Researcher: The surface this nanobody covers is a patch of loops and strands on a bacterial peptidase A2 domain-containing protein, mixing charged, polar and nonpolar side chains.

The target sequence is MGRVRTDIKVNGKKCWTLFDSGAENTYVRQEVACPLSPQKLPKTIKSHLGGKAHKITHSCRLDAIVEGKWVMVDAYIIDEIGFDKKKRQPYDILFGARAMQQWGMELNLKKEKVELPYYPEEFMEF

The starting binder is EVQLVESGGGVVQPGGSLRLSCVASRIGYRLKWVAWYRQTPGNQRDWLATIFSDGIANYADSVKGRFTVSRDNAKNTVYLQMNSLRPEDTALYYCRDLTRDYWGQGTLVTVSS

Computed backbone of the complex, before any changes:
Amino acid sequence: MGRVRTDIKVNGKKCWTLFDSGAENTYVRQEVACPLSPQKLPKTIKSHLGGKAHKITHSCRLDAIVEGKWVMVDAYIIDEIGFDKKKRQPYDILFGARAMQQWGMELNLKKEKVELPYYPEEFMEF
Amino acid sequence: EVQLVESGGGVVQPGGSLRLSCVASRIGYRLKWVAWYRQTPGNQRDWLATIFSDGIANYADSVKGRFTVSRDNAKNTVYLQMNSLRPEDTALYYCRDLTRDYWGQGTLVTVSS
């Protein structure tokens, strides 16, 4: 279980991102998600994050550049993720374990970096 | 330059009601996602509610059941109906356009016994 904090790019803008292998899903703060073509969910989902219950009514497709590589993930839109006291700013994105697995990501805790050793350069369908 | 303009604040007794309005200063700027916040002295702004373009609204637990956000797209106006007001609801209330991150100057609500 580990956490790495770094900027990723969404529509050319830096988003302060918490990569958290202890979280399954990916979340985007509502202030960031508004221009990302949000979609209404067919039902309201409840998520417990940061010791707080959140009502989730919308999702978006998150297209991001992570360490120079394009990734695409489904993200739930949430009112708040948490606050980074050292950077004095909120987290814009919580990047979850399912998305990290999909895109072959690993967290290097010693270097505090996201690495993509298994990034899929091609997809094989049978 | 676009600013949001809140109105409808004032002094009300506990248990009373107020309706706040939020409009854009520029004719032709369409409000899409709008959020309401409030701020008490010495504290950060607290999120209260968001209304989406489709009219769906989400609420903070602190106001759920007492506050209702709504919109009139023909008038390009977003409302915050505040019922069952308490002294702890005394604050400066802001609307915020989440599309372009425009804020209003705020409208003061005072709930006094």

Modeller: All structures and binding effects here are computed predictions, not measurements. Numbering runs sequentially along each chain, without an antibody scheme.

Researcher: What does F52Y+N58Y+L98K do? In CDR2, the binder's Phe52 rests against target His58, and its Asn58 hydrogen-bonds to target Thr57. In CDR3, its Leu98 touches target Cys34.

Modeller: This candidate is predicted to bind more weakly than the start, and its placement is uncertain. Burying a new hydroxyl or charge could be costly, but the mutations cannot be judged separately.

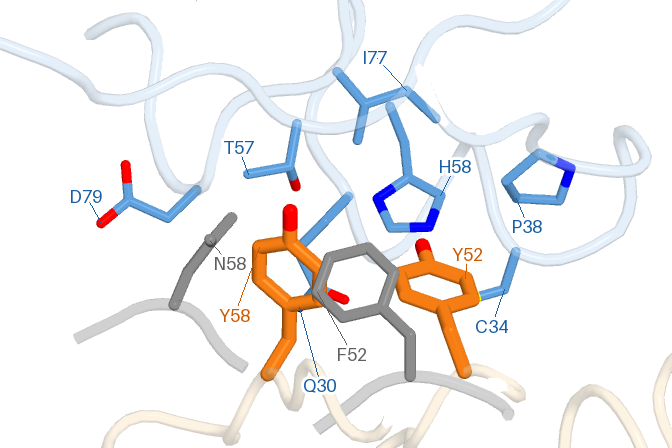
F52Y and N58Y near target Thr57 and His58, with old side chains gray, new ones orange and target residues blue. Dashes in these pictures mark polar contacts in a single prediction; the discussion ignores those that don't recur across predictions.

Researcher: And G28N+R100Y? Neither the binder's Gly28 in CDR1 nor its Arg100 in CDR3 has a steady partner on the target.

Modeller: It is predicted to bind more weakly, with no dependable binding geometry. The contacts don't explain why.

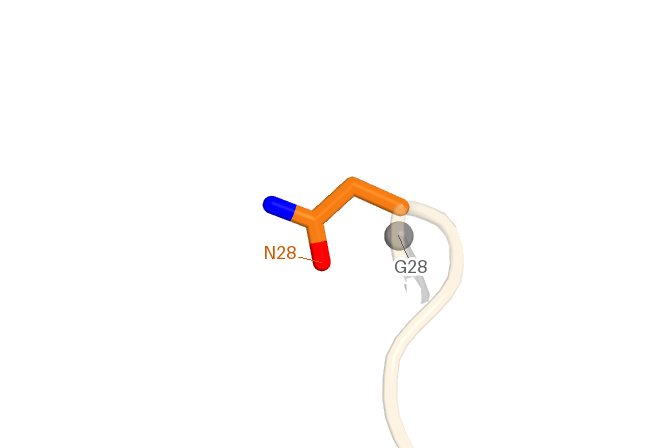
G28N, with no target residue close enough to draw.

Researcher: What about F52W+R96L? The binder's Phe52 meets target His58, and its Arg96 in CDR3 forms a salt bridge with target Glu31.

Modeller: The pair is predicted to bind more weakly, and its position on the target is unresolved. Leucine cannot pair with a carboxylate, and tryptophan may crowd the histidine.

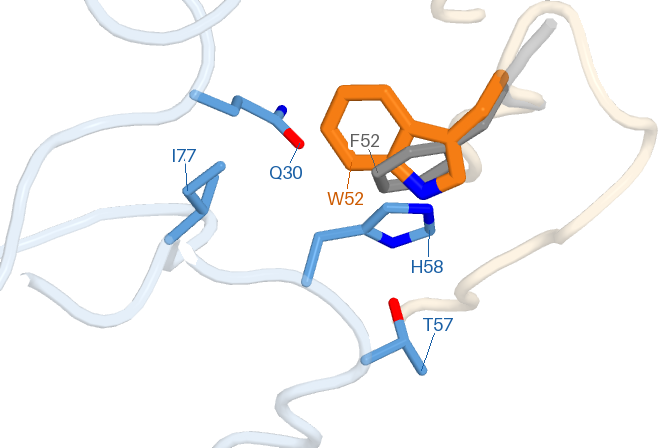
F52W overlaid on the earlier pose, near target Thr57 and His58.

Researcher: How does I56W fare alone? The binder's Ile56 in CDR2 lies against target Lys40, Thr57 and His58.

Modeller: It is predicted to bind more weakly and finds no clear seat. The indole ring is probably too bulky for this polar spot, so the start remains the running best.

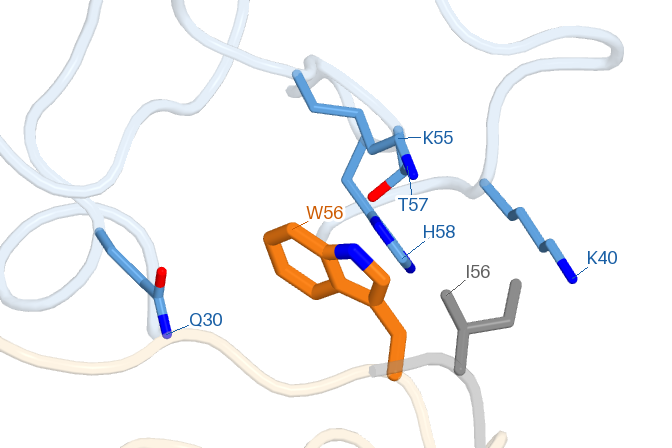
I56W beside target Lys40, Thr57 and His58.

Researcher: Take F52Y+I56V+L98I. The binder's Phe52 and Ile56 share target His58, with Ile56 also reaching target Lys40 and Thr57, while its Leu98 meets target Cys34.

Modeller: Conservative as these mutations are, the candidate is predicted to bind more weakly. No reliable arrangement emerges. Small shape changes may add up to a poor fit.

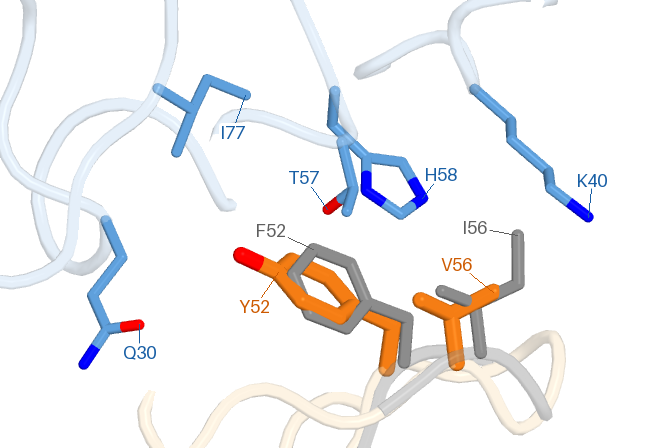
I56V and F52Y near target Lys40, Thr57 and His58.

Researcher: What happens with W33F+T50I? The binder's Trp33 in CDR1 covers target Cys34, Pro38 and Ile77, and its Thr50 in CDR2 hydrogen-bonds to target Gln30.

Modeller: This one is predicted to bind more tightly and becomes the running best. The binder's Phe33 keeps target Cys34 and Pro38 but loses Ile77, while its Ile50 presses against target Gln30. The binder's Phe52 now also reaches target Cys34 and Pro38, and its Leu98 gains target Glu31. Closer nonpolar packing may outweigh the lost hydrogen bond, though neither mutation can take sole credit.

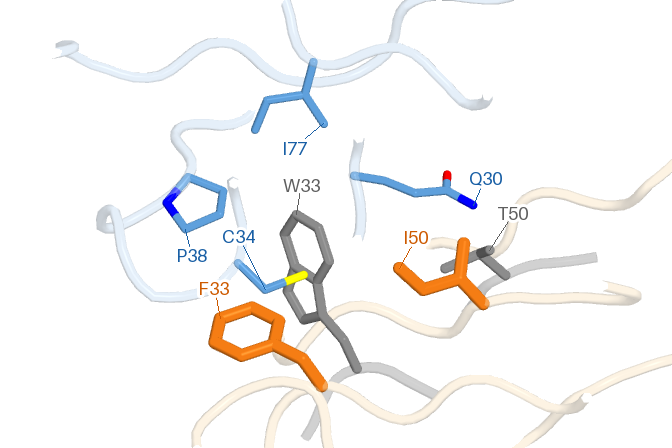
W33F and T50I with target Gln30, Cys34, Pro38 and Ile77.

Researcher: From there, what about I50P+F52L+L98I? The binder's Ile50 touches target Gln30, its Phe52 spans target Cys34, Pro38 and His58, and its Leu98 meets target Glu31 and Cys34.

Modeller: The candidate is predicted to bind far more weakly than the running best, with no trustworthy placement. Proline removes a backbone NH and could distort the strand at the base of CDR2, while leucine lacks phenylalanine's flat face.

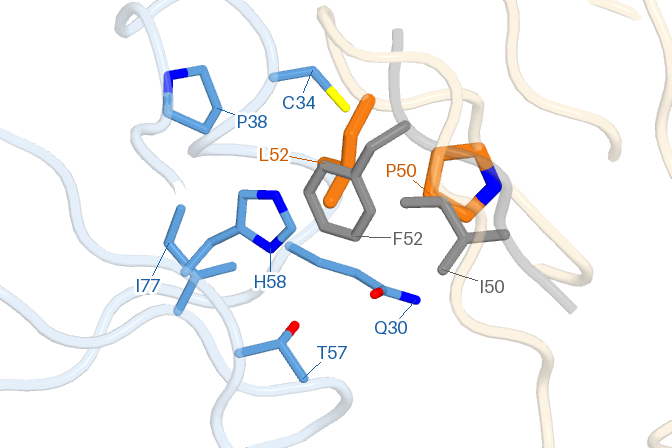
F52L and I50P near target Gln30, Cys34, Pro38 and His58.

Researcher: And F52L+I56Y? The binder's Phe52 has those same partners, and its Ile56 sits against target Lys40, Thr57 and His58.

Modeller: It is predicted to bind much more weakly, and its orientation is unclear. Tyrosine may crowd binder position 56 as tryptophan seems to, although losing the ring at 52 could matter as much.

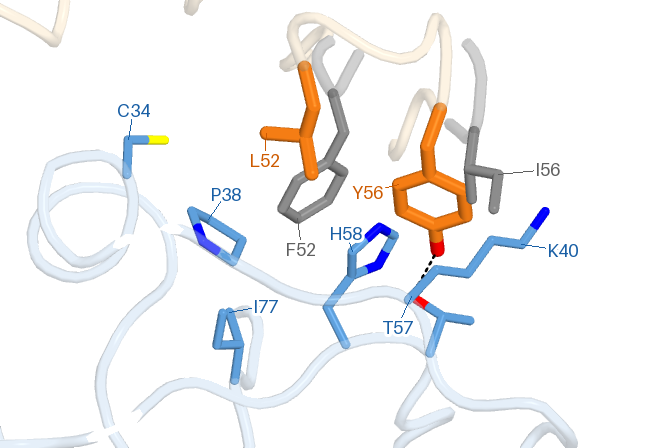
F52L and I56Y near target Pro38, Lys40, Thr57 and His58.

Researcher: What does I56T do by itself, given the binder's Ile56 contacts with target Lys40, Thr57 and His58?

Modeller: It is predicted to bind more tightly and is carried forward. The binder's Thr56 hydrogen-bonds to target Lys40 while staying against target Thr57 and His58. Threonine keeps isoleucine's branched shape and adds a hydroxyl, which plausibly suits the lysine better. Target Lys55 also joins in, hydrogen-bonding to the backbone of binder Ala57 and touching binder Asn58. Meanwhile, the binder's Phe52 lets go of target Cys34 and Pro38.

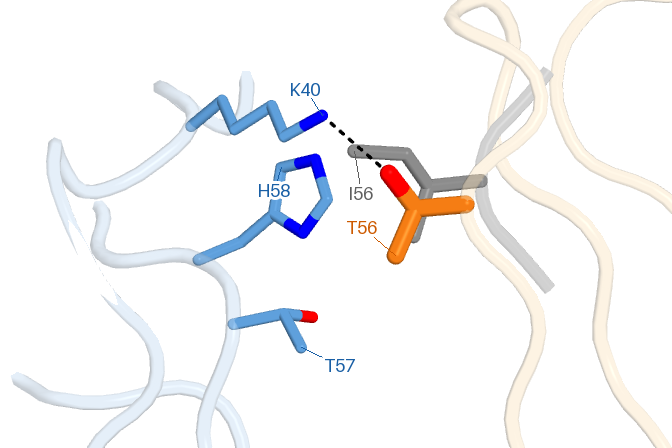
I56T with target Lys40, Thr57 and His58.

Researcher: Consider F33W+A57R+T99G. The binder's Phe33 touches target Cys34 and Pro38, its Ala57 in CDR2 has that backbone bond to target Lys55, and its Thr99 in CDR3 grazes target Pro35.

Modeller: Together they are predicted to bind more tightly, giving a new running best. The restored binder Trp33 covers target Ala33, Cys34, Pro38 and Ile77. The binder's Arg57 keeps the backbone bond, its Gly99 just brushes target Cys34, and its Leu98 loses that cysteine. The larger ring's wider nonpolar coverage is a plausible reason, but it is not isolated. It also suggests that the earlier gain may owe more to T50I than to W33F.

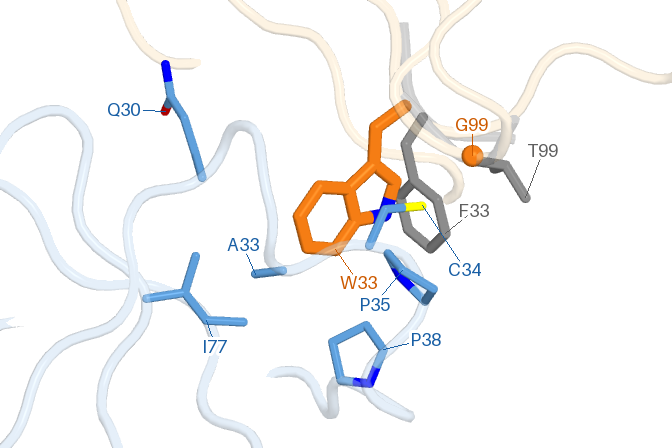
F33W and T99G near target Ala33, Cys34, Pro35, Pro38 and Ile77.

Researcher: How about W33L+T56Y? The binder's Trp33 covers that nonpolar patch, and its Thr56 bonds to target Lys40 while touching target Thr57 and His58.

Modeller: This candidate is predicted to bind far more weakly and has no well-defined position. Leucine probably leaves part of the patch bare, and tyrosine's hydroxyl may sit too far out to replace threonine's.

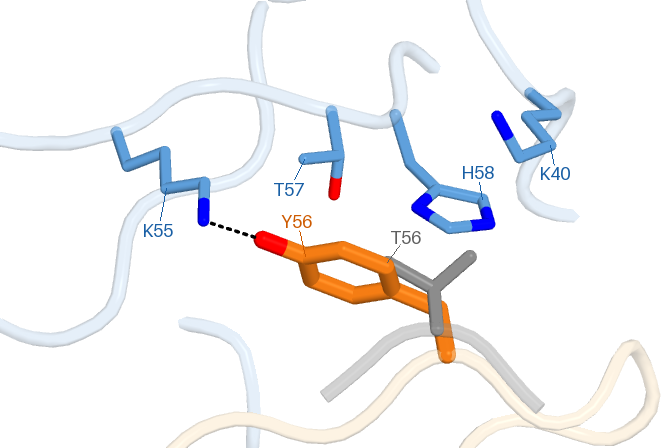
T56Y near target Lys40, Lys55, Thr57 and His58.

Researcher: And T56S+N58G? The binder's Thr56 meets target Lys40, Thr57 and His58, and its Asn58 leans on target Lys55.

Modeller: It is predicted to bind much more weakly, leaving the geometry in doubt. Serine keeps a hydroxyl but lacks threonine's methyl group, while glycine removes a side chain and may loosen the backbone. Either could be responsible.

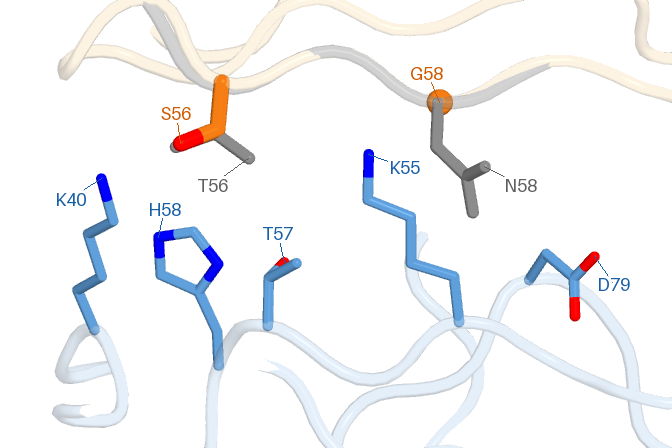
T56S and N58G overlaid on the earlier pose, near target Lys40, Lys55, Thr57 and His58.

Researcher: What of D54N+L98I? The binder's Asp54 in CDR2 hydrogen-bonds to target His58, and its Leu98 rests on target Glu31.

Modeller: The pair is predicted to bind far more weakly, without a convincing fit. A neutral amide may be a poorer partner for the histidine than a carboxylate, and isoleucine's earlier branch may sit badly in CDR3.

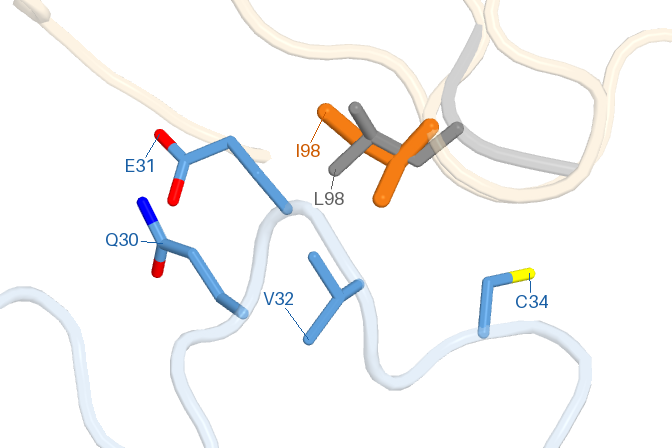
L98I overlaid on the earlier pose, near target Glu31 and Cys34.

Researcher: What does F52N do alone? The binder's Phe52 now touches only target His58.

Modeller: Even this single mutation is predicted to bind far more weakly, and its placement is unreliable. The phenyl ring probably offers the histidine a broad face that a small amide cannot, and it may also support the CDR2 loop.

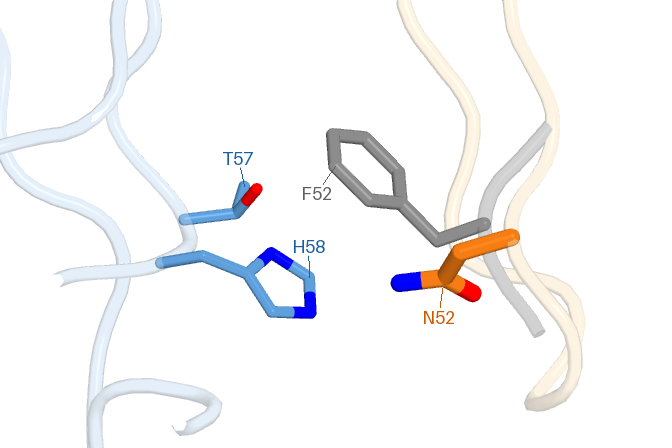
F52N overlaid on the earlier pose, beside target Thr57 and His58.

Researcher: And F52Y+D54S+L98I? The binder's Phe52 and Asp54 both engage target His58, and its Leu98 touches target Glu31.

Modeller: Again the candidate is predicted to bind much more weakly, with no settled arrangement. Altering both of these histidine partners may be costly. However, F52Y and L98I only ever appear with other mutations, so their own effects are unknown.

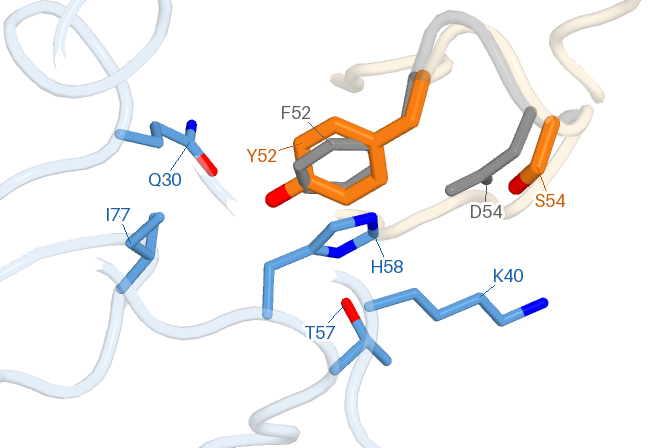
F52Y and D54S overlaid on the earlier pose, near target Lys40, Thr57 and His58.

Researcher: What about R57S+N58E? Both binder residues meet target Lys55, Arg57 through its backbone and Asn58 by packing.

Modeller: It is predicted to bind far more weakly. The binder sits differently, with its Ser57 lacking a steady partner and its Glu58 forming a salt bridge with target Lys85. That new charge pair apparently does not make up for leaving the earlier arrangement.

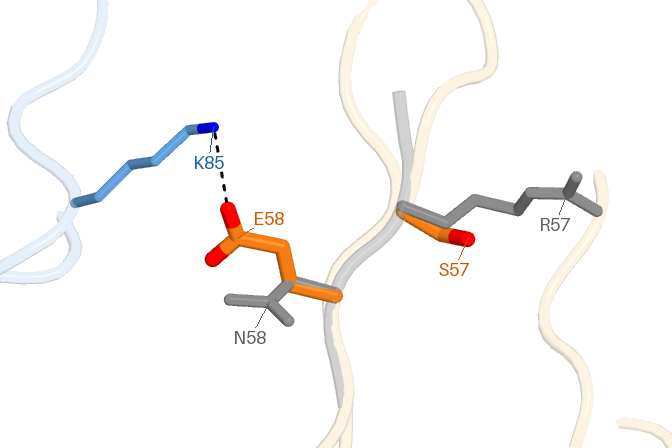
N58E and R57S with target Lys85, with the old binder overlaid on the new pose.

Researcher: Which design is best overall?

Modeller: The one carrying T50I+I56T+A57R+T99G, with the binder's original Trp33 restored. It is predicted to bind far more tightly than the start, and its interface is modelled with confidence.

Its sequence is EVQLVESGGGVVQPGGSLRLSCVASRIGYRLKWVAWYRQTPGNQRDWLAIIFSDGTRNYADSVKGRFTVSRDNAKNTVYLQMNSLRPEDTALYYCRDLGRDYWGQGTLVTVSS

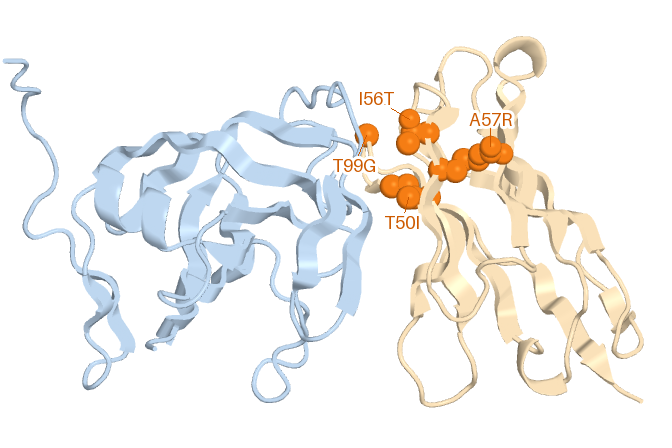
The whole final complex, with the target pale blue, the binder pale orange and side chains that differ from the start as orange spheres.

Researcher: So what does this target want from a binder?

Modeller: The predictions favor a large aromatic at binder position 33, over target Ala33, Cys34, Pro38 and Ile77, and nonpolar Ile50 against target Gln30. Around target His58, they favor the binder's Phe52 ring, its Asp54 hydrogen bond and its small, branched Thr56, which also bonds to target Lys40. The evidence is cleanest at binder positions 52 and 56, where single mutations are available.

Target Lys55 is held by the backbone at binder position 57 and by binder Asn58. Target Glu31 hydrogen-bonds to the binder's framework Tyr37 and touches its Arg96 and Leu98. The binder's framework Trp47 meets target Gln30 and Asp79, and its Gln44 meets target Phe83, though no mutation tests these framework residues.

The predictions argue against bulky rings at binder position 56 and a small polar residue at 52. More tentatively, they disfavor leucine at 33, proline at 50, removing the charge at 54 or 96, and replacing Asn58 or Leu98.